# A minibinder for a bacterial TfoX N-terminal domain

The surface this binder covers lies on a bacterial TfoX N-terminal domain-containing protein. It is made of strands and their neighbouring loops, and it mixes methionines and aromatic rings with positively charged side chains. None of the binders here has been made or assayed, so every structure and binding effect is a prediction.

Target sequence: MAYNELLANRVREALIDFPDVEEKKMFKGITFMVDGKMCVSVSGDELMCRVDPMLTDEILERNGCRAMIHSGKIMKGFVYVDQSVLKNTAEFDYFINLCKAYNKVAKAAKSKKKA

Starting binder, a helical protein of 71 residues: SEENLSKAEREEQEERLSNIFFNAVFDGFSPKEIARLLRAEGASEAQIRKLFRYLAKNRPGGEKYLKEYLQ

Co-folded model of the target and the binder:
Amino acid sequence: MAYNELLANRVREALIDFPDVEEKKMFKGITFMVDGKMCVSVSGDELMCRVDPMLTDEILERNGCRAMIHSGKIMKGFVYVDQSVLKNTAEFDYFINLCKAYNKVAKAAKSKKKA
Amino acid sequence: SEENLSKAEREEQEERLSNIFFNAVFDGFSPKEIARLLRAEGASEAQIRKLFRYLAKNRPGGEKYLKEYLQ
């Protein structure tokens, strides 16, 4: 099962005011690229949110949020949000706004050249 | 960079490499570009392979990244 298309449409609508949104399919999900950088992804019925790494620990205290783990350590700046949370419009908006805010200040990976 | 590094310094390097790796993966870089970025940060081929193996093991569809890196 790839990803929830209704959830992807909600994300697409939430990002409509951004001028350079690109959608990329990866890991059987869909990633919304804003300004050449990952903003948010839909994987199954979850969001994978790219957020300020300094906010990650606070965000992970919320119900329905879980860390991205690598080698037994939390990957700061990445949070999965469960569909049960996303049914609440205020919660959905909260997480999308965190992603938008961080995207404006995030640095793209170096050496991505347009040629 | 291996003989005199403390355990803490190695762990910091590995966290930095993981951060670079996953940011580049999610920004849509190819496996070869990802490897180049990691090498520029001092990663050994063993460290790079370990990251791609982790991706292959823990993400649906991630196995193609490892396959491309090994080509």
């Amino acid at each position: 099962m790839a990803y929830n298309e209704l959830l992807a449409n909600r994300v697409r609508e939430a990002l409509i005011d951004f001028p350079d949104v690109e959608e990329k399919k990866m890991f059987k999900g869909i990633t919304f690229m804003v300004d050449g950088k990952m903003c948010v992804s839909v994987s199954g019925d979850e969001l994978m949110c790219r957020v300020d790494p300094m906010l990650t620990d606070e965000i992970l205290e919320r119900n329905g949020c879980r860390a991205m783990i690598h080698s037994g350590k939390i990957m700061k700046g990445f949070v999965y949000v469960d569909q049960s949370v996303l049914k609440n419009t205020a919660e959905f908006d909260y997480f999308i706004n965190l992603c938008k805010a961080y995207n404006k200040v995030a640095k793209a990976a170096k050496s991505k050249k347009k040629a | 960079s291996e003989e005199n590094l403390s355990k803490a310094e190695r762990e910091e390097q590995e966290e930095r490499l993981s951060n670079i790796f996953f940011n580049a993966v999610f920004d849509g870089f190819s496996p070869k570009e990802i490897a180049r970025l990691l090498r520029a940060e001092g990663a050994s081929e063993a460290q790079i392979r370990k990251l791609f193996r982790y991706l292959a093991k823990n993400r649906p569809g991630g196995e193609k990244y490892l396959k491309e890196y090994l080509q």

The binder's first helix lies along this surface. Its Phe22 meets target Met68, His70 and Met75, its Phe26 meets target Phe27, Met38, Met48, Met68 and Phe78, and its Asp27 pairs with target Arg50. Binder residues from helix 3 onward reach target Phe27, Lys28 and the loop around His70.

Each mutant is built on the running best, initially the starting binder, and compared with it. Swaps are always in the binder.

## 1. Position 60

For the mutant with tryptophan in place of Pro60, the interface is predicted to bind worse. Pro60 lies in the loop after helix 3, against target Lys28. The mutant has no reliable placement on the target, so its contacts are unknown. Proline restricts the backbone, and a large, freely rotating side chain may unsettle or crowd this loop. The swap is dropped.

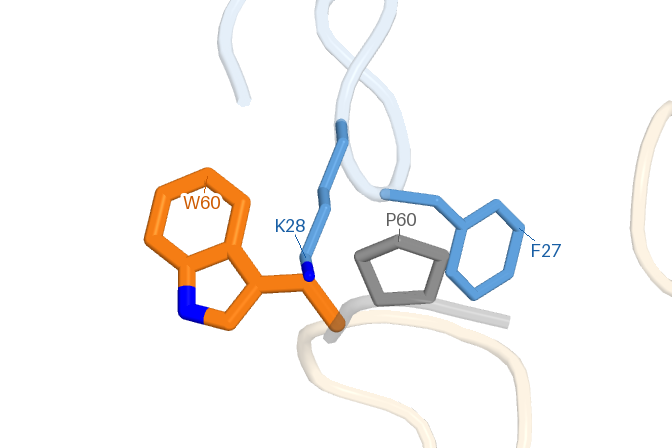
Tryptophan in place of Pro60 near target Phe27 and Lys28, with the old side chain gray, the new one orange and target residues blue. Dashes in these pictures mark polar contacts in a single prediction; the description keeps to bonds found in a majority of the models.

## 2. Positions 19 and 27

Introducing valine in place of Asn19 and phenylalanine in place of Asp27, both in helix 1, leaves predicted affinity about unchanged. Asn19 only grazes target Met75, whereas valine rests against Met75 and Phe78. Asp27 loses its salt bridge to target Arg50 and its hydrogen bond to the Met38 backbone. The binder docks differently, with the new ring among target Met26, Lys28, Ser41, Ser43, Met48 and Tyr80. A similar outcome thus conceals a different interface. Neither swap is kept.

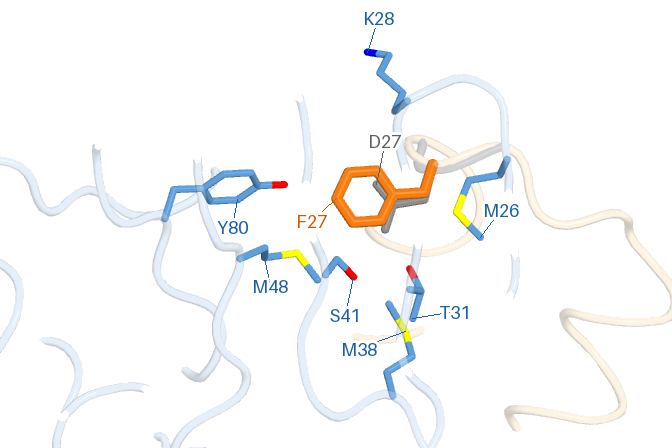
Phenylalanine in place of Asp27 near target Met26, Lys28, Met48 and Tyr80, with the old binder laid onto the new pose.

## 3. Position 11

The binder with aspartate in place of Glu11 should bind about as avidly as the running best. Glu11, early in helix 1, just brushes target Lys73. Aspartate keeps the charge but is one carbon shorter and makes no lasting contact. So marginal an interaction apparently costs little to lose. Glu11 stays.

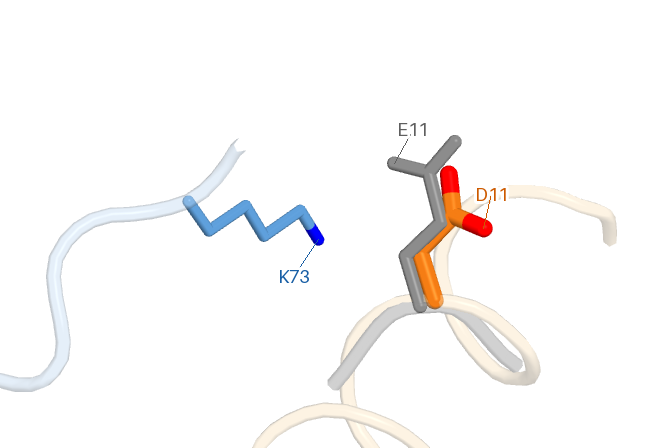
Aspartate in place of Glu11, with target Lys73.

## 4. Positions 18 and 25

Applied to the running best, glutamine in place of Ser18 and leucine in place of Val25 are predicted to disfavor binding. In helix 1, Ser18 hydrogen-bonds to target His70 and touches Met75, while Val25 touches target Phe27. The mutant's docking is uncertain. Both replacements are larger, so crowding is plausible, but either could be responsible. Both are discarded.

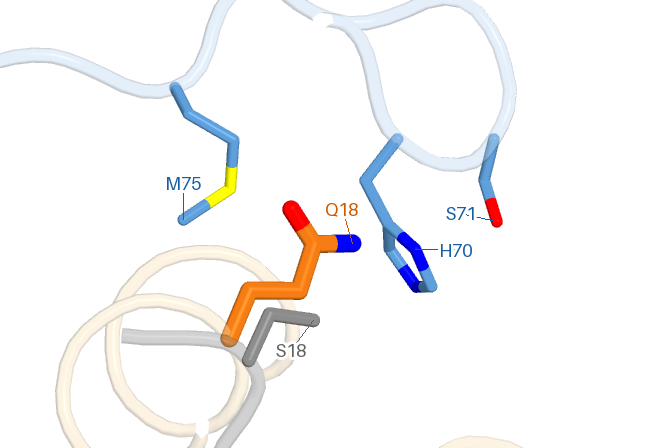
Glutamine in place of Ser18, with target His70, Ser71 and Met75.

## 5. Position 54

If glutamine goes in place of Tyr54, the running best is expected to remain the better binder. From helix 3, the tyrosine leans on target His70 and hydrogen-bonds to the Ile69 backbone. Glutamine can also form hydrogen bonds, but the mutant finds no convincing position on the target. Perhaps this flexible amide gives up the tyrosine's hold without supplying another. It is not kept.

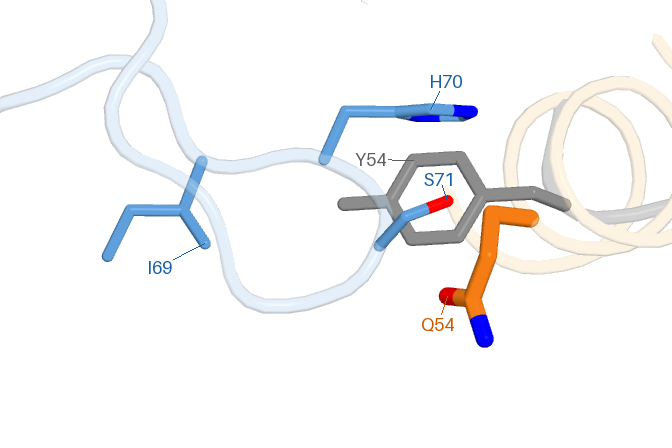
Glutamine in place of Tyr54, with target Ile69, His70 and Ser71.

## 6. Positions 15 and 22

For the mutant with valine in place of Glu15 and leucine in place of Phe22, the modelled interface binds worse. Both sit in helix 1. Valine cannot reproduce the salt bridge from Glu15 to target Lys73, and leucine offers a different shape to target Met68, His70 and Met75. Without a dependable model of the complex, the two effects cannot be separated. The running best stands.

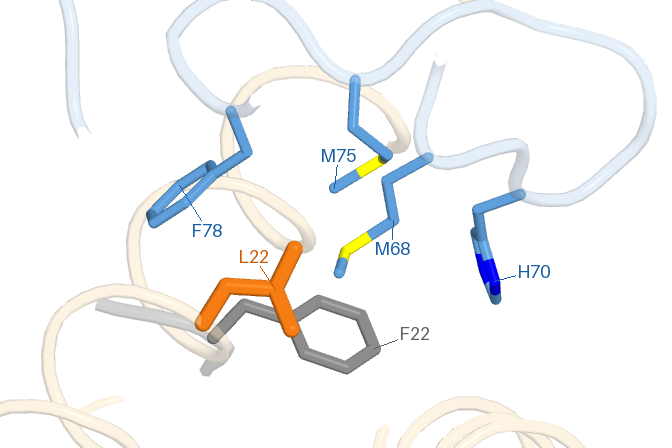
Leucine in place of Phe22, with target Met68, His70, Met75 and Phe78.

## 7. Positions 18 and 55

Introducing valine in place of Ser18 and arginine in place of Leu55 sharply decreases predicted affinity. Valine lacks the hydroxyl that Ser18 offers target His70. Arginine puts a charge where Leu55, in helix 3, meets the nonpolar ring of target Phe27. Either change could do harm, and no trustworthy docking emerges. Both are dropped.

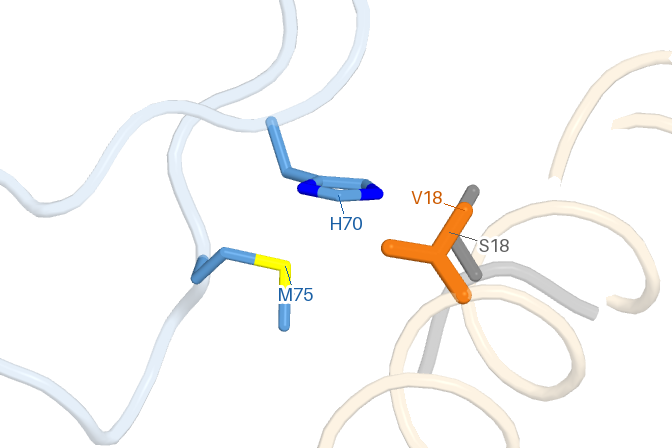
Valine in place of Ser18, with target His70 and Met75.

## 8. Position 55

The binder with alanine in place of Leu55 should bind far less avidly than the running best. It too cannot be placed reliably, and here a single swap is responsible. Alanine's methyl group presumably cannot cover target Phe27 as leucine does. Together with the arginine mutant, this suggests a need for both bulk and nonpolar character. Leu55 stays.

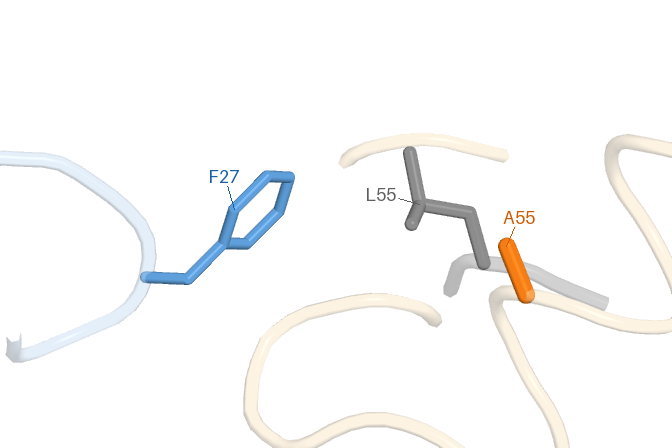
Alanine in place of Leu55, with target Phe27.

## 9. Positions 18 and 54

Applied to the running best, alanine in place of Ser18 and aspartate in place of Tyr54 are predicted to be roughly binding-neutral. Alanine gives up the hydrogen bond to target His70 and lies against Lys73 and Met75. Aspartate leaves target Ile69 and His70 but hydrogen-bonds to Ser71, so a ring is not indispensable here.

Elsewhere, binder Glu14 pairs with target Lys73, Asn19 reaches Met75 and Phe21 reaches His70, while binder Phe26 loses Met68 and Phe78. Gains and losses seem to cancel, and the pair is not adopted.

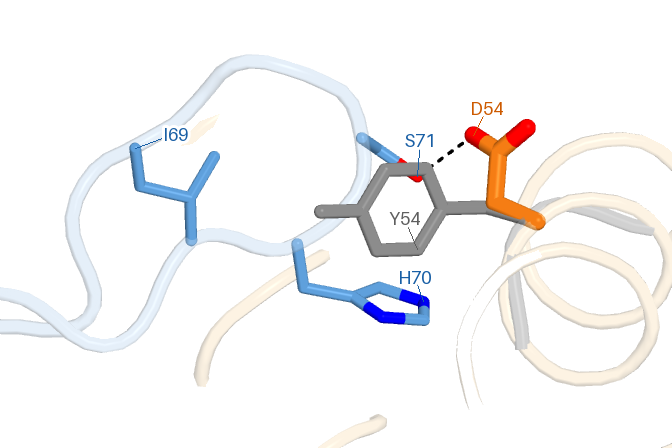
Aspartate in place of Tyr54, with target Ile69, His70 and Ser71.

## 10. Position 59

If phenylalanine goes in place of Arg59, the running best is predicted to be outperformed. In the loop after helix 3, Arg59 touches target Phe27 and hydrogen-bonds to Tyr80. Phenylalanine forfeits that bond but keeps the Phe27 contact, while binder Ser18 and Asn19 settle against target His70 and Met75, respectively. An uncharged ring probably suits this oily neighbourhood better than a flexible, charged chain. This mutant becomes the running best.

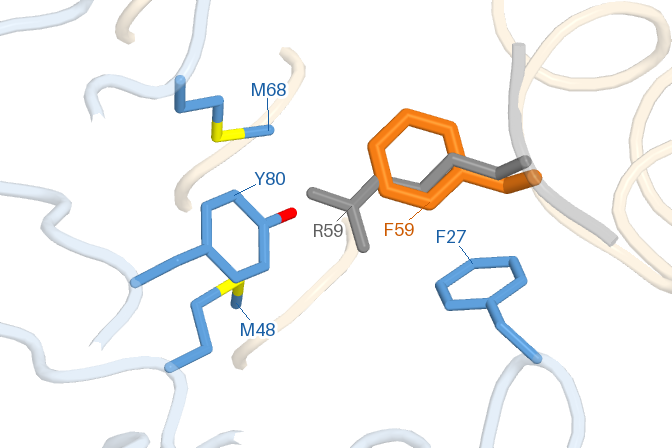
Phenylalanine in place of Arg59, with target Phe27, Met48, Met68 and Tyr80.

## 11. Positions 18, 19 and 60

For the mutant with proline in place of Ser18, tyrosine in place of Asn19 and phenylalanine in place of Pro60, the interface is predicted to bind far worse. Proline keeps target Met75 but loses His70. Tyrosine leaves Met75 and only skims Lys76 and Phe78, while phenylalanine still meets Lys28. Binder Leu51 gains target His70, and Glu11 loses a salt bridge to Lys73 present in the running best.

Proline lacks a backbone amide hydrogen and may distort helix 1, although its share of the loss is not isolated. All three swaps are dropped.

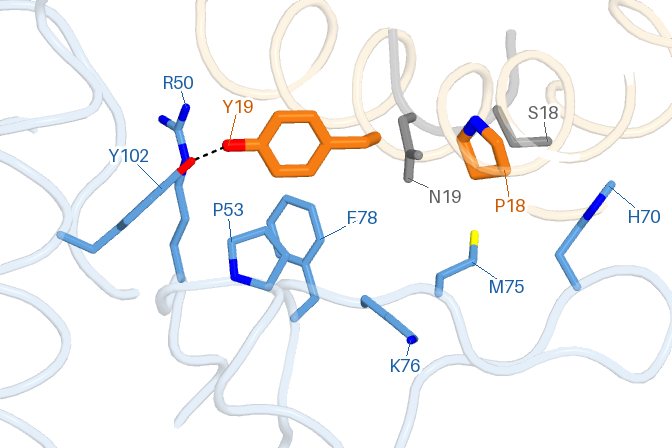
Tyrosine in place of Asn19 and proline in place of Ser18, with target His70, Met75, Lys76 and Phe78.

## 12. Positions 18, 54 and 59

Introducing alanine in place of Ser18, aspartate in place of Tyr54 and glutamine in place of Phe59 decreases predicted affinity. Alanine loses target His70 and only brushes Lys73 and Met75. Aspartate again bonds to Ser71, and glutamine still touches Phe27. Binder Glu15 settles against target Lys73, and Phe22 and Asn23 reach Phe78, but Glu11 loses its salt bridge and Phe26 loses Met68 and Phe78.

The first two swaps are about neutral together in mutant 9, so suspicion falls on replacing the ring at position 59 with a polar group. None is kept.

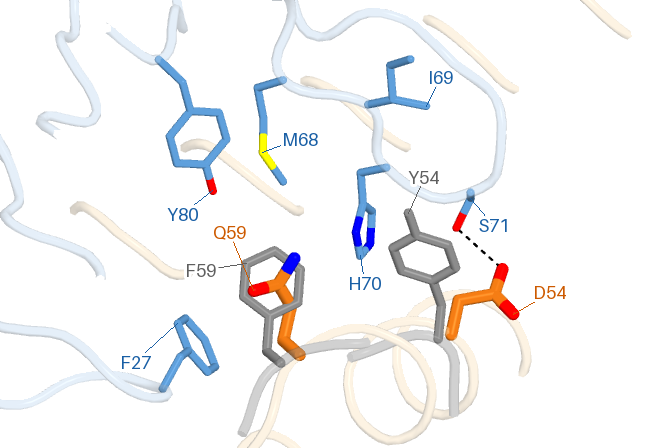
Glutamine in place of Phe59 and aspartate in place of Tyr54, with target Phe27, His70, Ser71 and Tyr80.

## 13. Positions 19 and 54

The binder with glutamine in place of Asn19 and aspartate in place of Tyr54 should bind more avidly than the running best. Glutamine, one carbon longer, keeps target Met75 and reaches Lys76, hydrogen-bonding to its backbone. Aspartate gives up the Ile69 bond but rests against His70 and bonds to it. Binder Glu15 settles against target Lys73, while the links from Glu11 to Lys73, Asn23 to Arg50 and Asp27 to the Ala109 backbone lapse.

Glutamine's reach and aspartate's charge, near a lysine-rich loop, may both help. The two are carried forward together.

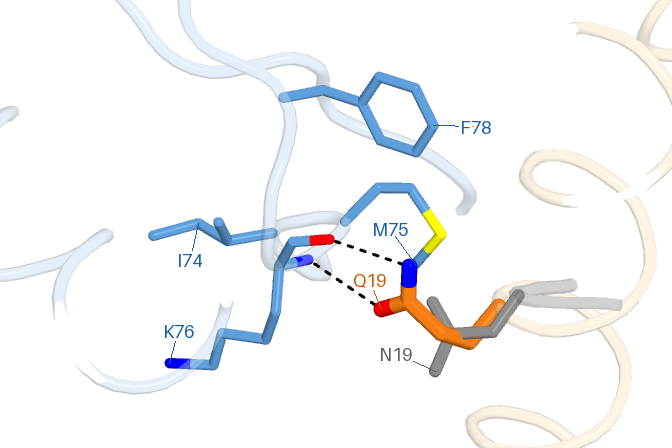
Glutamine in place of Asn19, with target Ile74, Met75, Lys76 and Phe78.

## 14. Positions 22, 25 and 65

Applied to the running best, isoleucine in place of Phe22, alanine in place of Val25 and tryptophan in place of Tyr65 are predicted to favor binding. Isoleucine keeps target Met68, His70 and Met75 and adds Phe78. Alanine draws back from target Phe27, barely reaching it or Met26, while tryptophan, in helix 4, covers both. The smaller residue may make room for the larger ring, though no swap is tried alone.

Target His70 also changes partners. It loses binder Asp54 but gains Phe21 and a hydrogen bond from the Leu51 backbone, and its own backbone bonds to Ser18. All three swaps are kept.

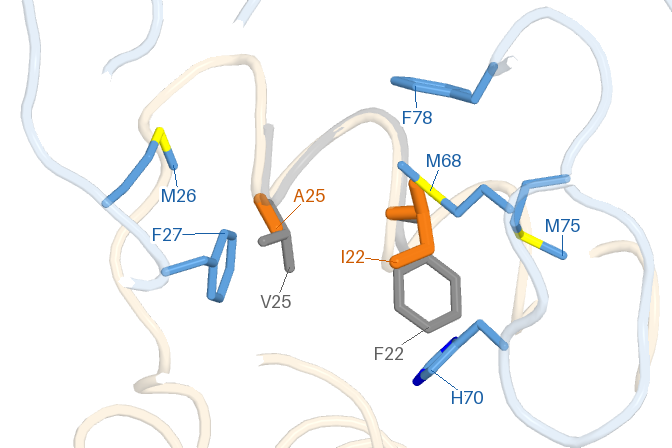
Isoleucine in place of Phe22 and alanine in place of Val25, with target Met26, Phe27, Met68, His70, Met75 and Phe78.

## 15. Positions 19, 27 and 59

If arginine goes in place of Gln19, tryptophan in place of Asp27 and valine in place of Phe59, the running best is expected to be much the better binder. Arginine keeps target Met75 and Lys76 but loses the backbone bond. Valine makes no stable contact, whereas Phe59 meets target Phe27 and now also Met68.

Asp27 in the running best pairs with target Arg50, touches Lys37 and again bonds to the Ala109 backbone. With tryptophan there, the binder docks differently, setting the ring near target Met26, Lys28 and Met48 and bonding it to Tyr80. The new contacts apparently do not repay the combined losses, and the mutant is discarded.

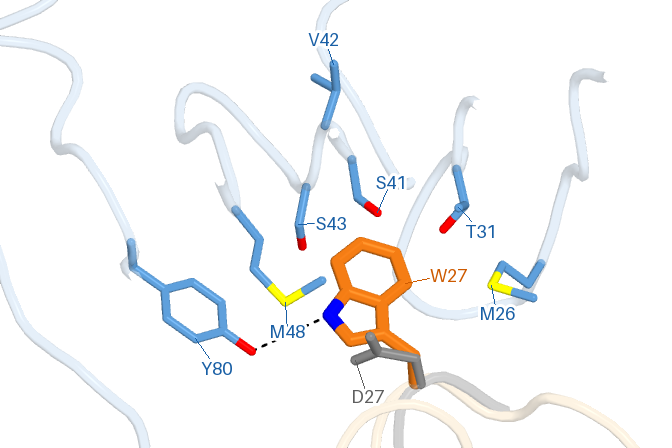
Tryptophan in place of Asp27 near target Met26, Ser41, Met48 and Tyr80, with the old binder laid onto the new pose.

## 16. Position 27

For the mutant with leucine in place of Asp27, the computed interface binds far worse. No clear docking emerges. Leucine resembles aspartate in shape but can neither pair with target Arg50 nor hydrogen-bond to Ala109. Since both aromatic replacements also come with a changed docking, the carboxylate probably helps fix the binder's orientation. Asp27 stays.

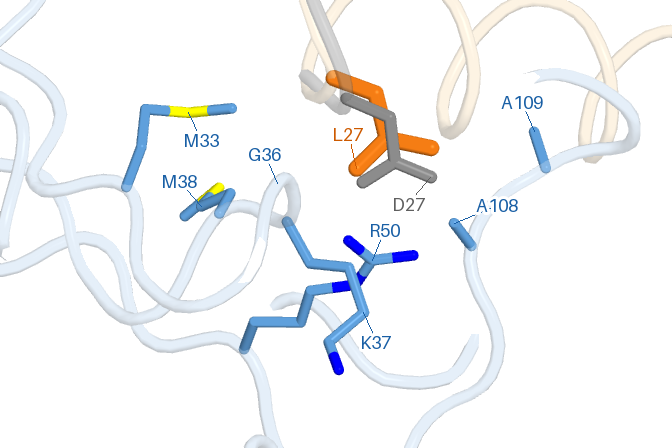
Leucine in place of Asp27 near target Lys37, Met38, Arg50 and Ala109, with the mutant laid onto the earlier design's pose.

## What this target wants from a binder

The best design overall is mutant 14, which carries Gln19, Ile22, Ala25, Asp54, Phe59 and Trp65. It is predicted to bind far better than the starting binder, through a confidently modelled interface.

Final binder: SEENLSKAEREEQEERLSQIFINAAFDGFSPKEIARLLRAEGASEAQIRKLFRDLAKNFPGGEKWLKEYLQ

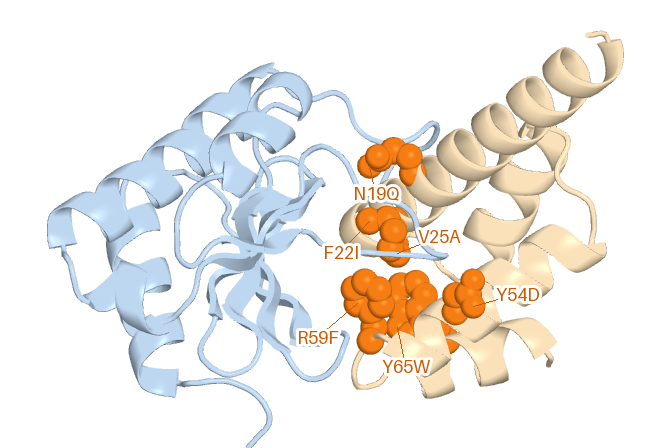
The final complex, with the target pale blue, the binder pale orange and side chains that differ from the start as orange spheres.

The predictions favor substantial nonpolar side chains around target Phe27. Single swaps support binder Leu55 and Phe59, while Trp65 and the small Ala25 are supported only within a group. Binder Ile22 and Phe26 cover the adjoining methionines and Phe78, although Phe26 is never varied.

Around this core, the predictions favor specific polar partners. Binder Asp27 pairs with target Arg50, Ser18 and Gln19 bond to the backbone at His70 and Lys76, and Asp54 ends up bonded to Ser71.

They disfavor shrinking Leu55, removing the charge at position 27 with leucine, and putting glutamine at 54 or a large ring at 60. With less certainty, because other swaps accompany them, they also argue against a charge at 55, glutamine or valine at 59, and proline or larger side chains at 18.